The target was a DUF2442 domain-containing protein from Cytophagales: MKYERIPHITQILKVEPFKVTCLWNTGEVRVKEFEEDLKQWKADDYEMLLSLIDYDTFRYVSVGETGTLQWVNVPVTFTFDGETRTEPLDLDPIVLYETSKPLSAYRLVPVEEAA

The starting binder was a nanobody: QVQLVESGGGSVQAGGSLRLSCAASGNTSRIVALGWFRQAPGKEREGVAALKRHSTKTYYADSVKGRFTVSLDNAKNTVYLQMNSLKPEDTALYYCAALESTPGNTYNFDNGVNYWGQGTQVTVSA

Co-folded model of the target and the binder:
Amino acid sequence: MKYERIPHITQILKVEPFKVTCLWNTGEVRVKEFEEDLKQWKADDYEMLLSLIDYDTFRYVSVGETGTLQWVNVPVTFTFDGETRTEPLDLDPIVLYETSKPLSAYRLVPVEEAA
Amino acid sequence: QVQLVESGGGSVQAGGSLRLSCAASGNTSRIVALGWFRQAPGKEREGVAALKRHSTKTYYADSVKGRFTVSLDNAKNTVYLQMNSLKPEDTALYYCAALESTPGNTYNFDNGVNYWGQGTQVTVSA
């Protein structure tokens, strides 16, 4: 039996101004930086995602049932085929995986032991 | 301006499969949702399947759940409808539709569609 496994987030480890560090089902710790995404969404006038430019909104990010980043504080209401649903703003986990970087890609600054 | 061009329609026997494609061209950067509607002769147009761009969220009419799958290839700006286990009741003209970003977080895909394709015919024989 062969399965193609889709990457998904299992846990948020850290939230910083416009970046999120996540543990993935691959065992990887990856950092997703949103500064370039926010610039692009602003250039595109993509209003739904521009809700995230306020860090007081952004910092309440959580992991949704689909194993991705979601914002329960940013409800999106969508009507289709006579049914109206309000659901948290969320992001595609495949795009998040592909545009994040492994933690090992970041330069570590040595800790100074004395001032 | 956005243009939507459907392809992949045709005739198939009941139980068969078809895959529809809808290529989006022009300035697609503001498109927030894409999907498929259909209209059978003598009936009102109805939603079939939809997805929100950049999101995990997909939506299906009850009549197609488990048989149809909507997906998006962002690199090609192409939305797909995989139709399996086709029934004569699925016979219709299938339209691709796209919805643009607006202020606020409330979207109505049933009556707020900004762009329509010309449609592609799907005919399912018993």

The site included a target strand running through V76, T77, F78, T79 and F80, a stretch of helix and loop from D44 to L49, and an acidic patch formed by E87, D90 and D92. Residues are numbered sequentially along each chain, not by an antibody convention. Every structure and every effect on binding described here was predicted by computer, not measured. Each mutant was compared with the parent, meaning the best design up to that point.

The first mutant changed S to Y at position 29 in CDR1, and it ranked lower. Both side chains rested against target D44, so the ring found no new partner. The contacts did not explain the decline.

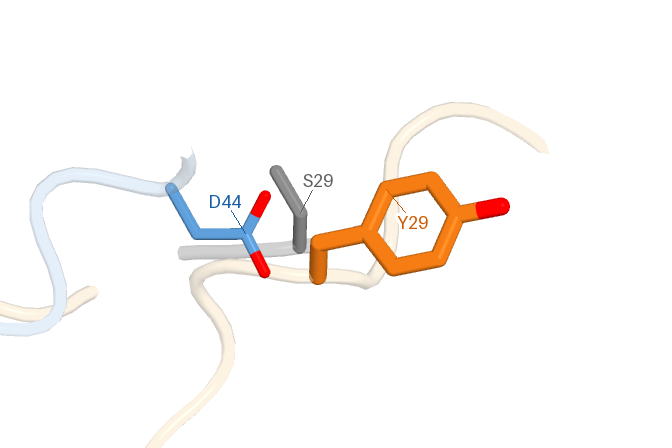
S to Y at position 29 beside target D44, with the old side chain gray, the new one orange and target residues blue. In every panel, a dashed line is a polar contact in that particular model; the text counts only contacts that most of the models share.

Changing S to N at position 101 in CDR3 left the ranking about the same. Serine had hydrogen-bonded to the target backbone at D45 and E47. Asparagine kept the D45 bond and exchanged the other for contact with Y46, apparently an even trade.

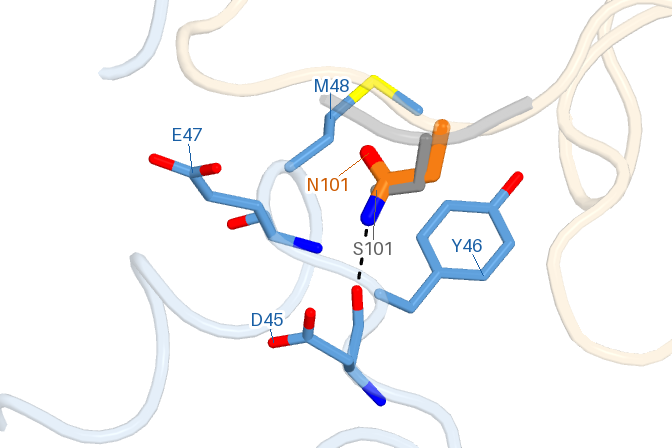
S to N at position 101, with target D45, Y46, E47 and M48.

With S to R at position 55 in CDR2, the predicted effect was strongly negative. Serine had hydrogen-bonded to target D90, whereas arginine found no stable partner, and the neighboring binder T56 lost its backbone bond to D90. Opposite charges attract, but this spot probably needed a short hydrogen-bond donor.

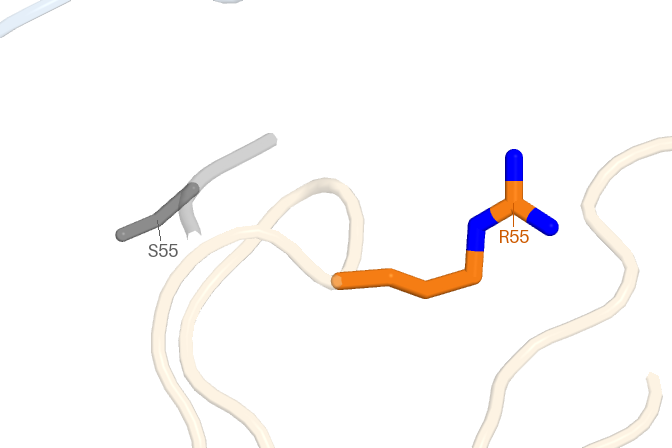
S to R at position 55, with the old binder overlaid on the new pose and no target residue near enough to draw.

The next mutant combined S to P at position 29 with A to V at position 50, and the predicted effect was neutral. Proline still lay against target D44. Valine reached target F78 as well as F80, but binder F37 lost touch with F80, perhaps offsetting the gain.

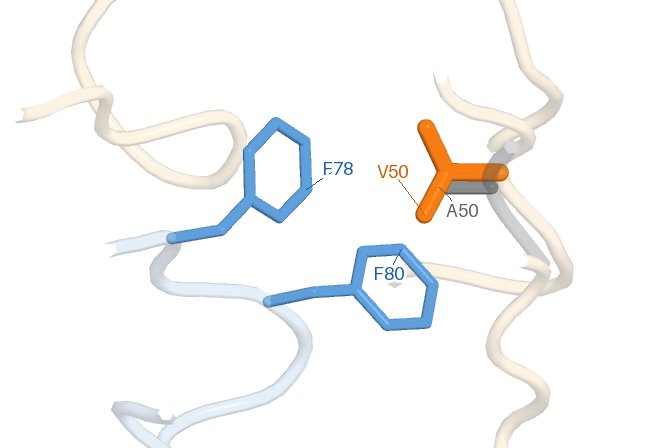
A to V at position 50, with target F78 and F80.

Pairing S to Y at position 29 with S to R at position 101 gave a much poorer predicted binder. Tyrosine again met target D44. Arginine lay along target D44 to Y46, bonding to the backbone at D44 and D45 but no longer at E47. Since the tyrosine alone had cost less, the bulky arginine probably added to the penalty.

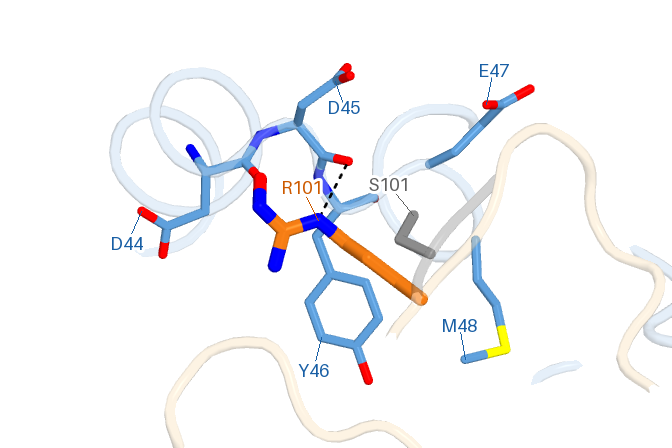
S to R at position 101, with target D44 through M48.

D to T at position 110 in CDR3 made little difference to the ranking. Aspartate had contacted target F80 and D81 and hydrogen-bonded to the backbone of D81 and G82. Threonine only grazed F78, and the nanobody was modelled in a different pose, so the tie was weak evidence that those bonds were dispensable.

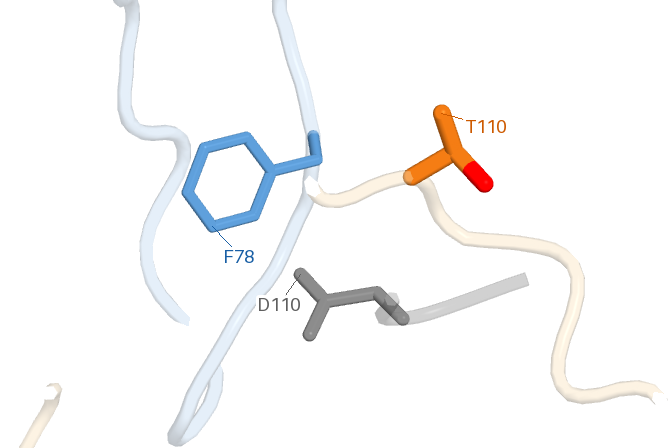
D to T at position 110 near target F78, with the old binder overlaid on the new pose.

A mutant carrying I to D at position 31 and K to R at position 52 ranked lower. Isoleucine had brushed target Y46, while aspartate made no lasting contact. Position 52 left target F78 for a salt bridge with D90. The nanobody moved, losing CDR1 contacts with target D44, Y46 and F78, which may have outweighed the new bridge. Either mutation could have been responsible.

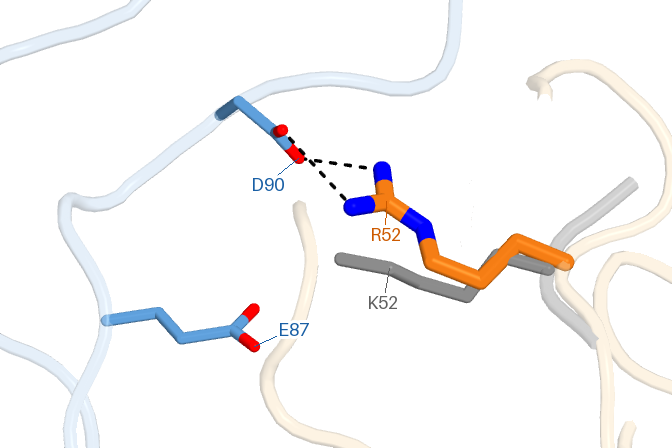
K to R at position 52, with target E87 and D90 and the old binder overlaid on the new pose.

H to R at position 54 in CDR2 produced a better predicted binder, which became the parent. Arginine kept the contact with target Y46 and the backbone hydrogen bond with D92, though it lost L49, while binder N105 gained contact with target M48. A long, positive side chain may have suited the acidic surroundings, but it formed no salt bridge to confirm that idea.

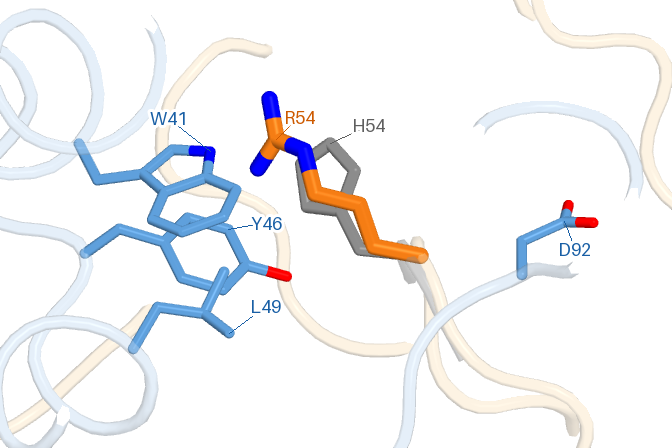
H to R at position 54, with target W41, Y46, L49 and D92.

On this new parent, R to K at position 54 together with F to L at position 109 ranked about level. Lysine preserved the contacts with target Y46 and D92. Leucine, like phenylalanine, nestled against target F78 and F80 and bonded backbone to backbone with T79. Both mutations conserved the side chain's character, which likely explained the tolerance.

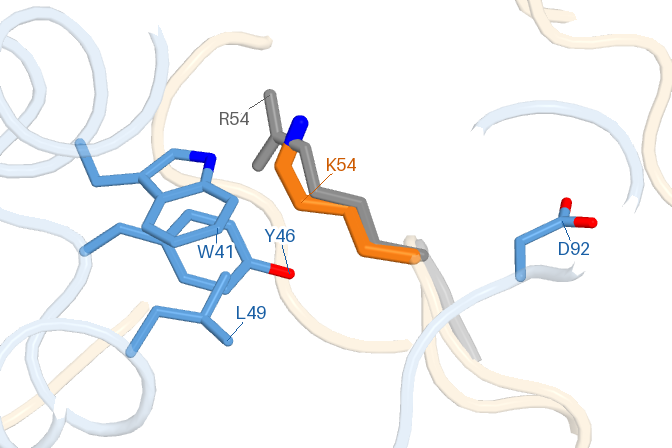
R to K at position 54, with target W41, Y46, L49 and D92.

The predicted effect of T to S at position 56 plus T to V at position 106 was large and negative. Binder T56 had touched target T66 and P93 and bonded to D90 through both backbone and side chain, and serine kept none of this. Position 106 went from resting on target T77 to skimming M48 and T77. The nanobody also shifted, losing CDR1 contacts with target D44 and D45. Neither mutation could be singled out.

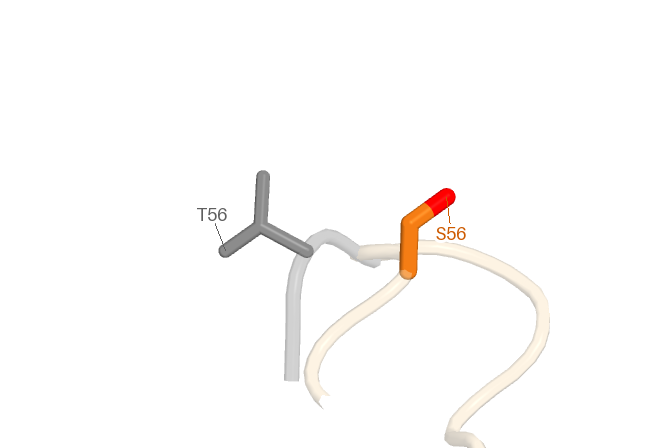
T to S at position 56, with the old binder overlaid on the new pose and no target residue near enough to draw.

T to R at position 56, made alone, gave a poorer predicted binder. Arginine formed a salt bridge with target D92 but gave up the D90 hydrogen bonds and the contacts with T66 and P93. The compact threonine's close fit was apparently worth more than the added charge pair.

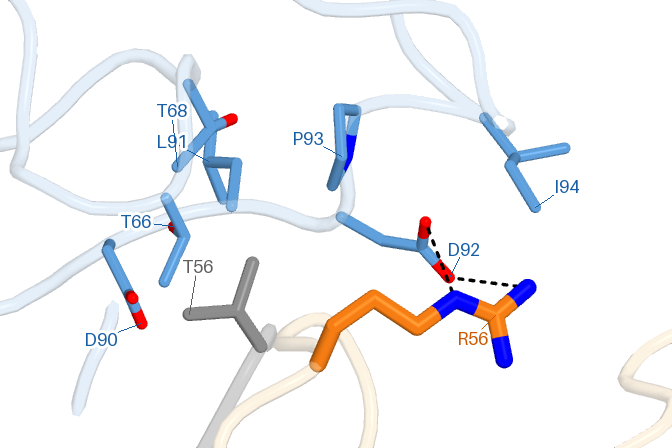
T to R at position 56, with target T66, T68 and D90 through I94.

After Y to M at position 107 in CDR3, the design ranked far lower. Tyrosine had lain against target M48 and F78 while its backbone paired with T77 and T79. Methionine retained only F78, and binder N105 and T106 lost contacts with target V76 and T77. The rigid ring probably helped hold CDR3 along the target strand.

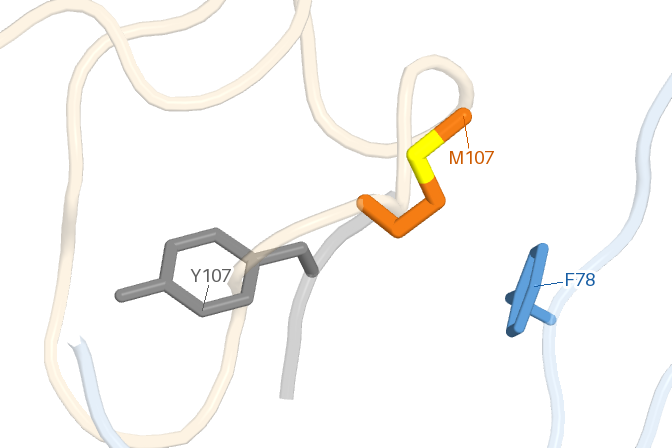
Y to M at position 107 beside target F78, with the old binder overlaid on the new pose.

R to S at position 54 had a strongly negative predicted effect. The backbone bond with target D92 survived, but contact with Y46 disappeared, as did the bonds from binder T56 to target D90. Histidine, arginine and lysine had all reached Y46, suggesting that serine was too short.

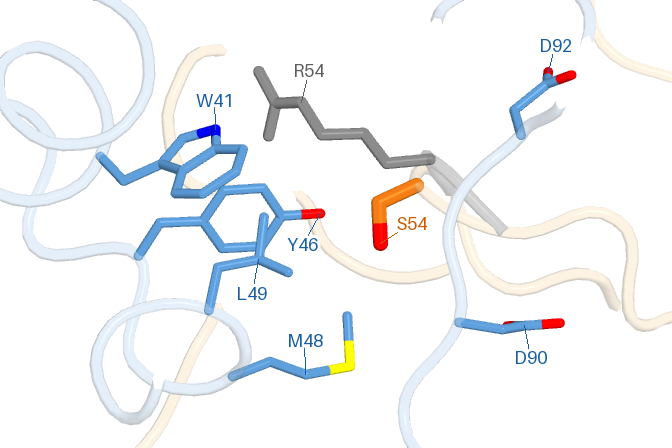
R to S at position 54, with target W41, Y46, M48, L49, D90 and D92.

Combining R to K at position 30 with T to R at position 56 yielded a far poorer predicted binder. Position 56 again traded target D90 for D92. Binder R30 had hydrogen-bonded to the target backbone at D44 and D45, which lysine only brushed. The drop exceeded that of the position 56 mutation alone, suggesting that arginine's branched tip mattered at position 30.

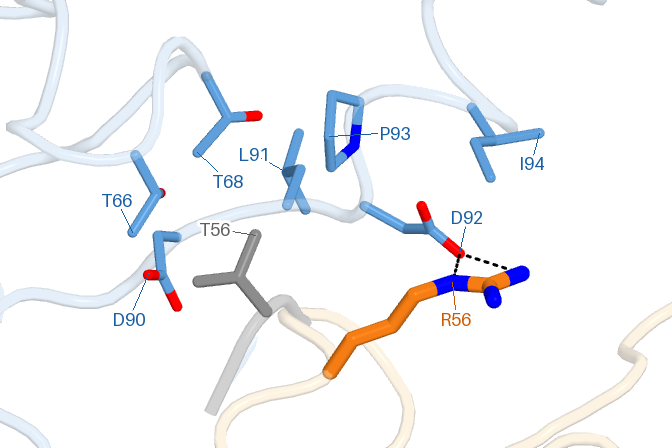
T to R at position 56, with target T66, T68 and D90 through I94.

The mutant with K to I at position 52 and K to R at position 57 ranked higher and was kept. Isoleucine held on to target F78 and added M48, placing a nonpolar side chain against a nonpolar surface. At position 57, arginine retained lysine's salt bridge with target D90, added another with E87 and hydrogen-bonded to the backbone of P88. Both changes made chemical sense, but their contributions were not separated.

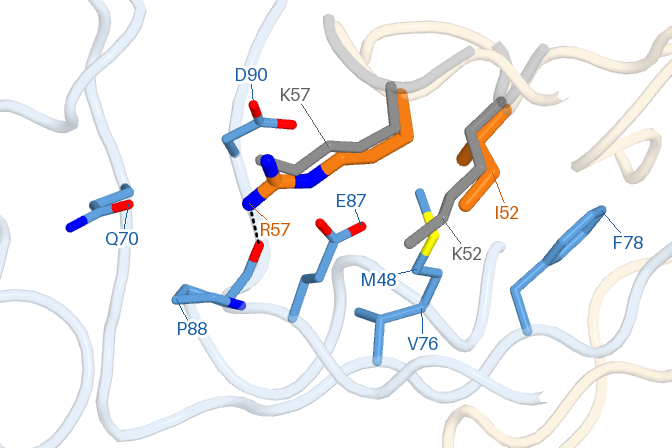
K to I at position 52 and K to R at position 57, with target M48, Q70, V76, F78, E87, P88 and D90.

This mutant was the best overall and a far better predicted binder than the starting design, with a confidently modelled interface. It carried K to I at position 52, H to R at position 54 and K to R at position 57: QVQLVESGGGSVQAGGSLRLSCAASGNTSRIVALGWFRQAPGKEREGVAALIRRSTRTYYADSVKGRFTVSLDNAKNTVYLQMNSLKPEDTALYYCAALESTPGNTYNFDNGVNYWGQGTQVTVSA

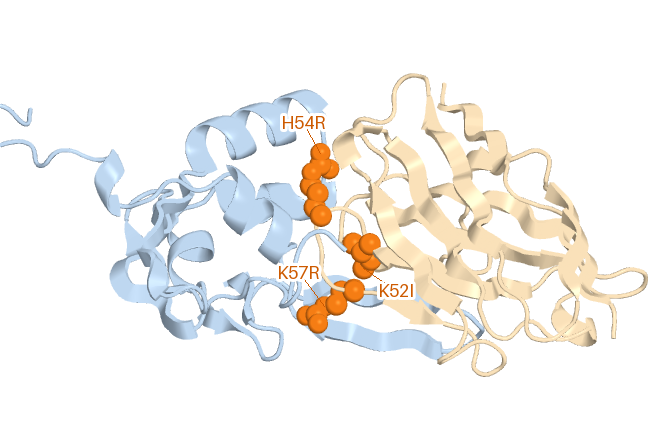
The final complex, with the target pale blue, the binder pale orange and the side chains that differ from the start as orange spheres.

For this target, the predictions favored a CDR3 that paired its backbone with target T77 and T79, with tyrosine at binder position 107 and a sizeable hydrophobic residue at 109. In CDR2, they favored the compact S55 and T56 bonding to target D90, and a long, basic side chain at 54 reaching target Y46. They also favored, as a pair, isoleucine at 52 against target M48 and F78 and arginine at 57 spanning target E87 and D90. Along target D44 to M48, they supported keeping binder R30 and a small polar residue at 101.

The predictions argued against tyrosine at binder position 29, serine at 54, methionine at 107, and arginine at 55, 56 and probably 101. Although the site was acidic, positive charge was favored only where the side chain could fit without displacing the close hydrogen bonds to target D90.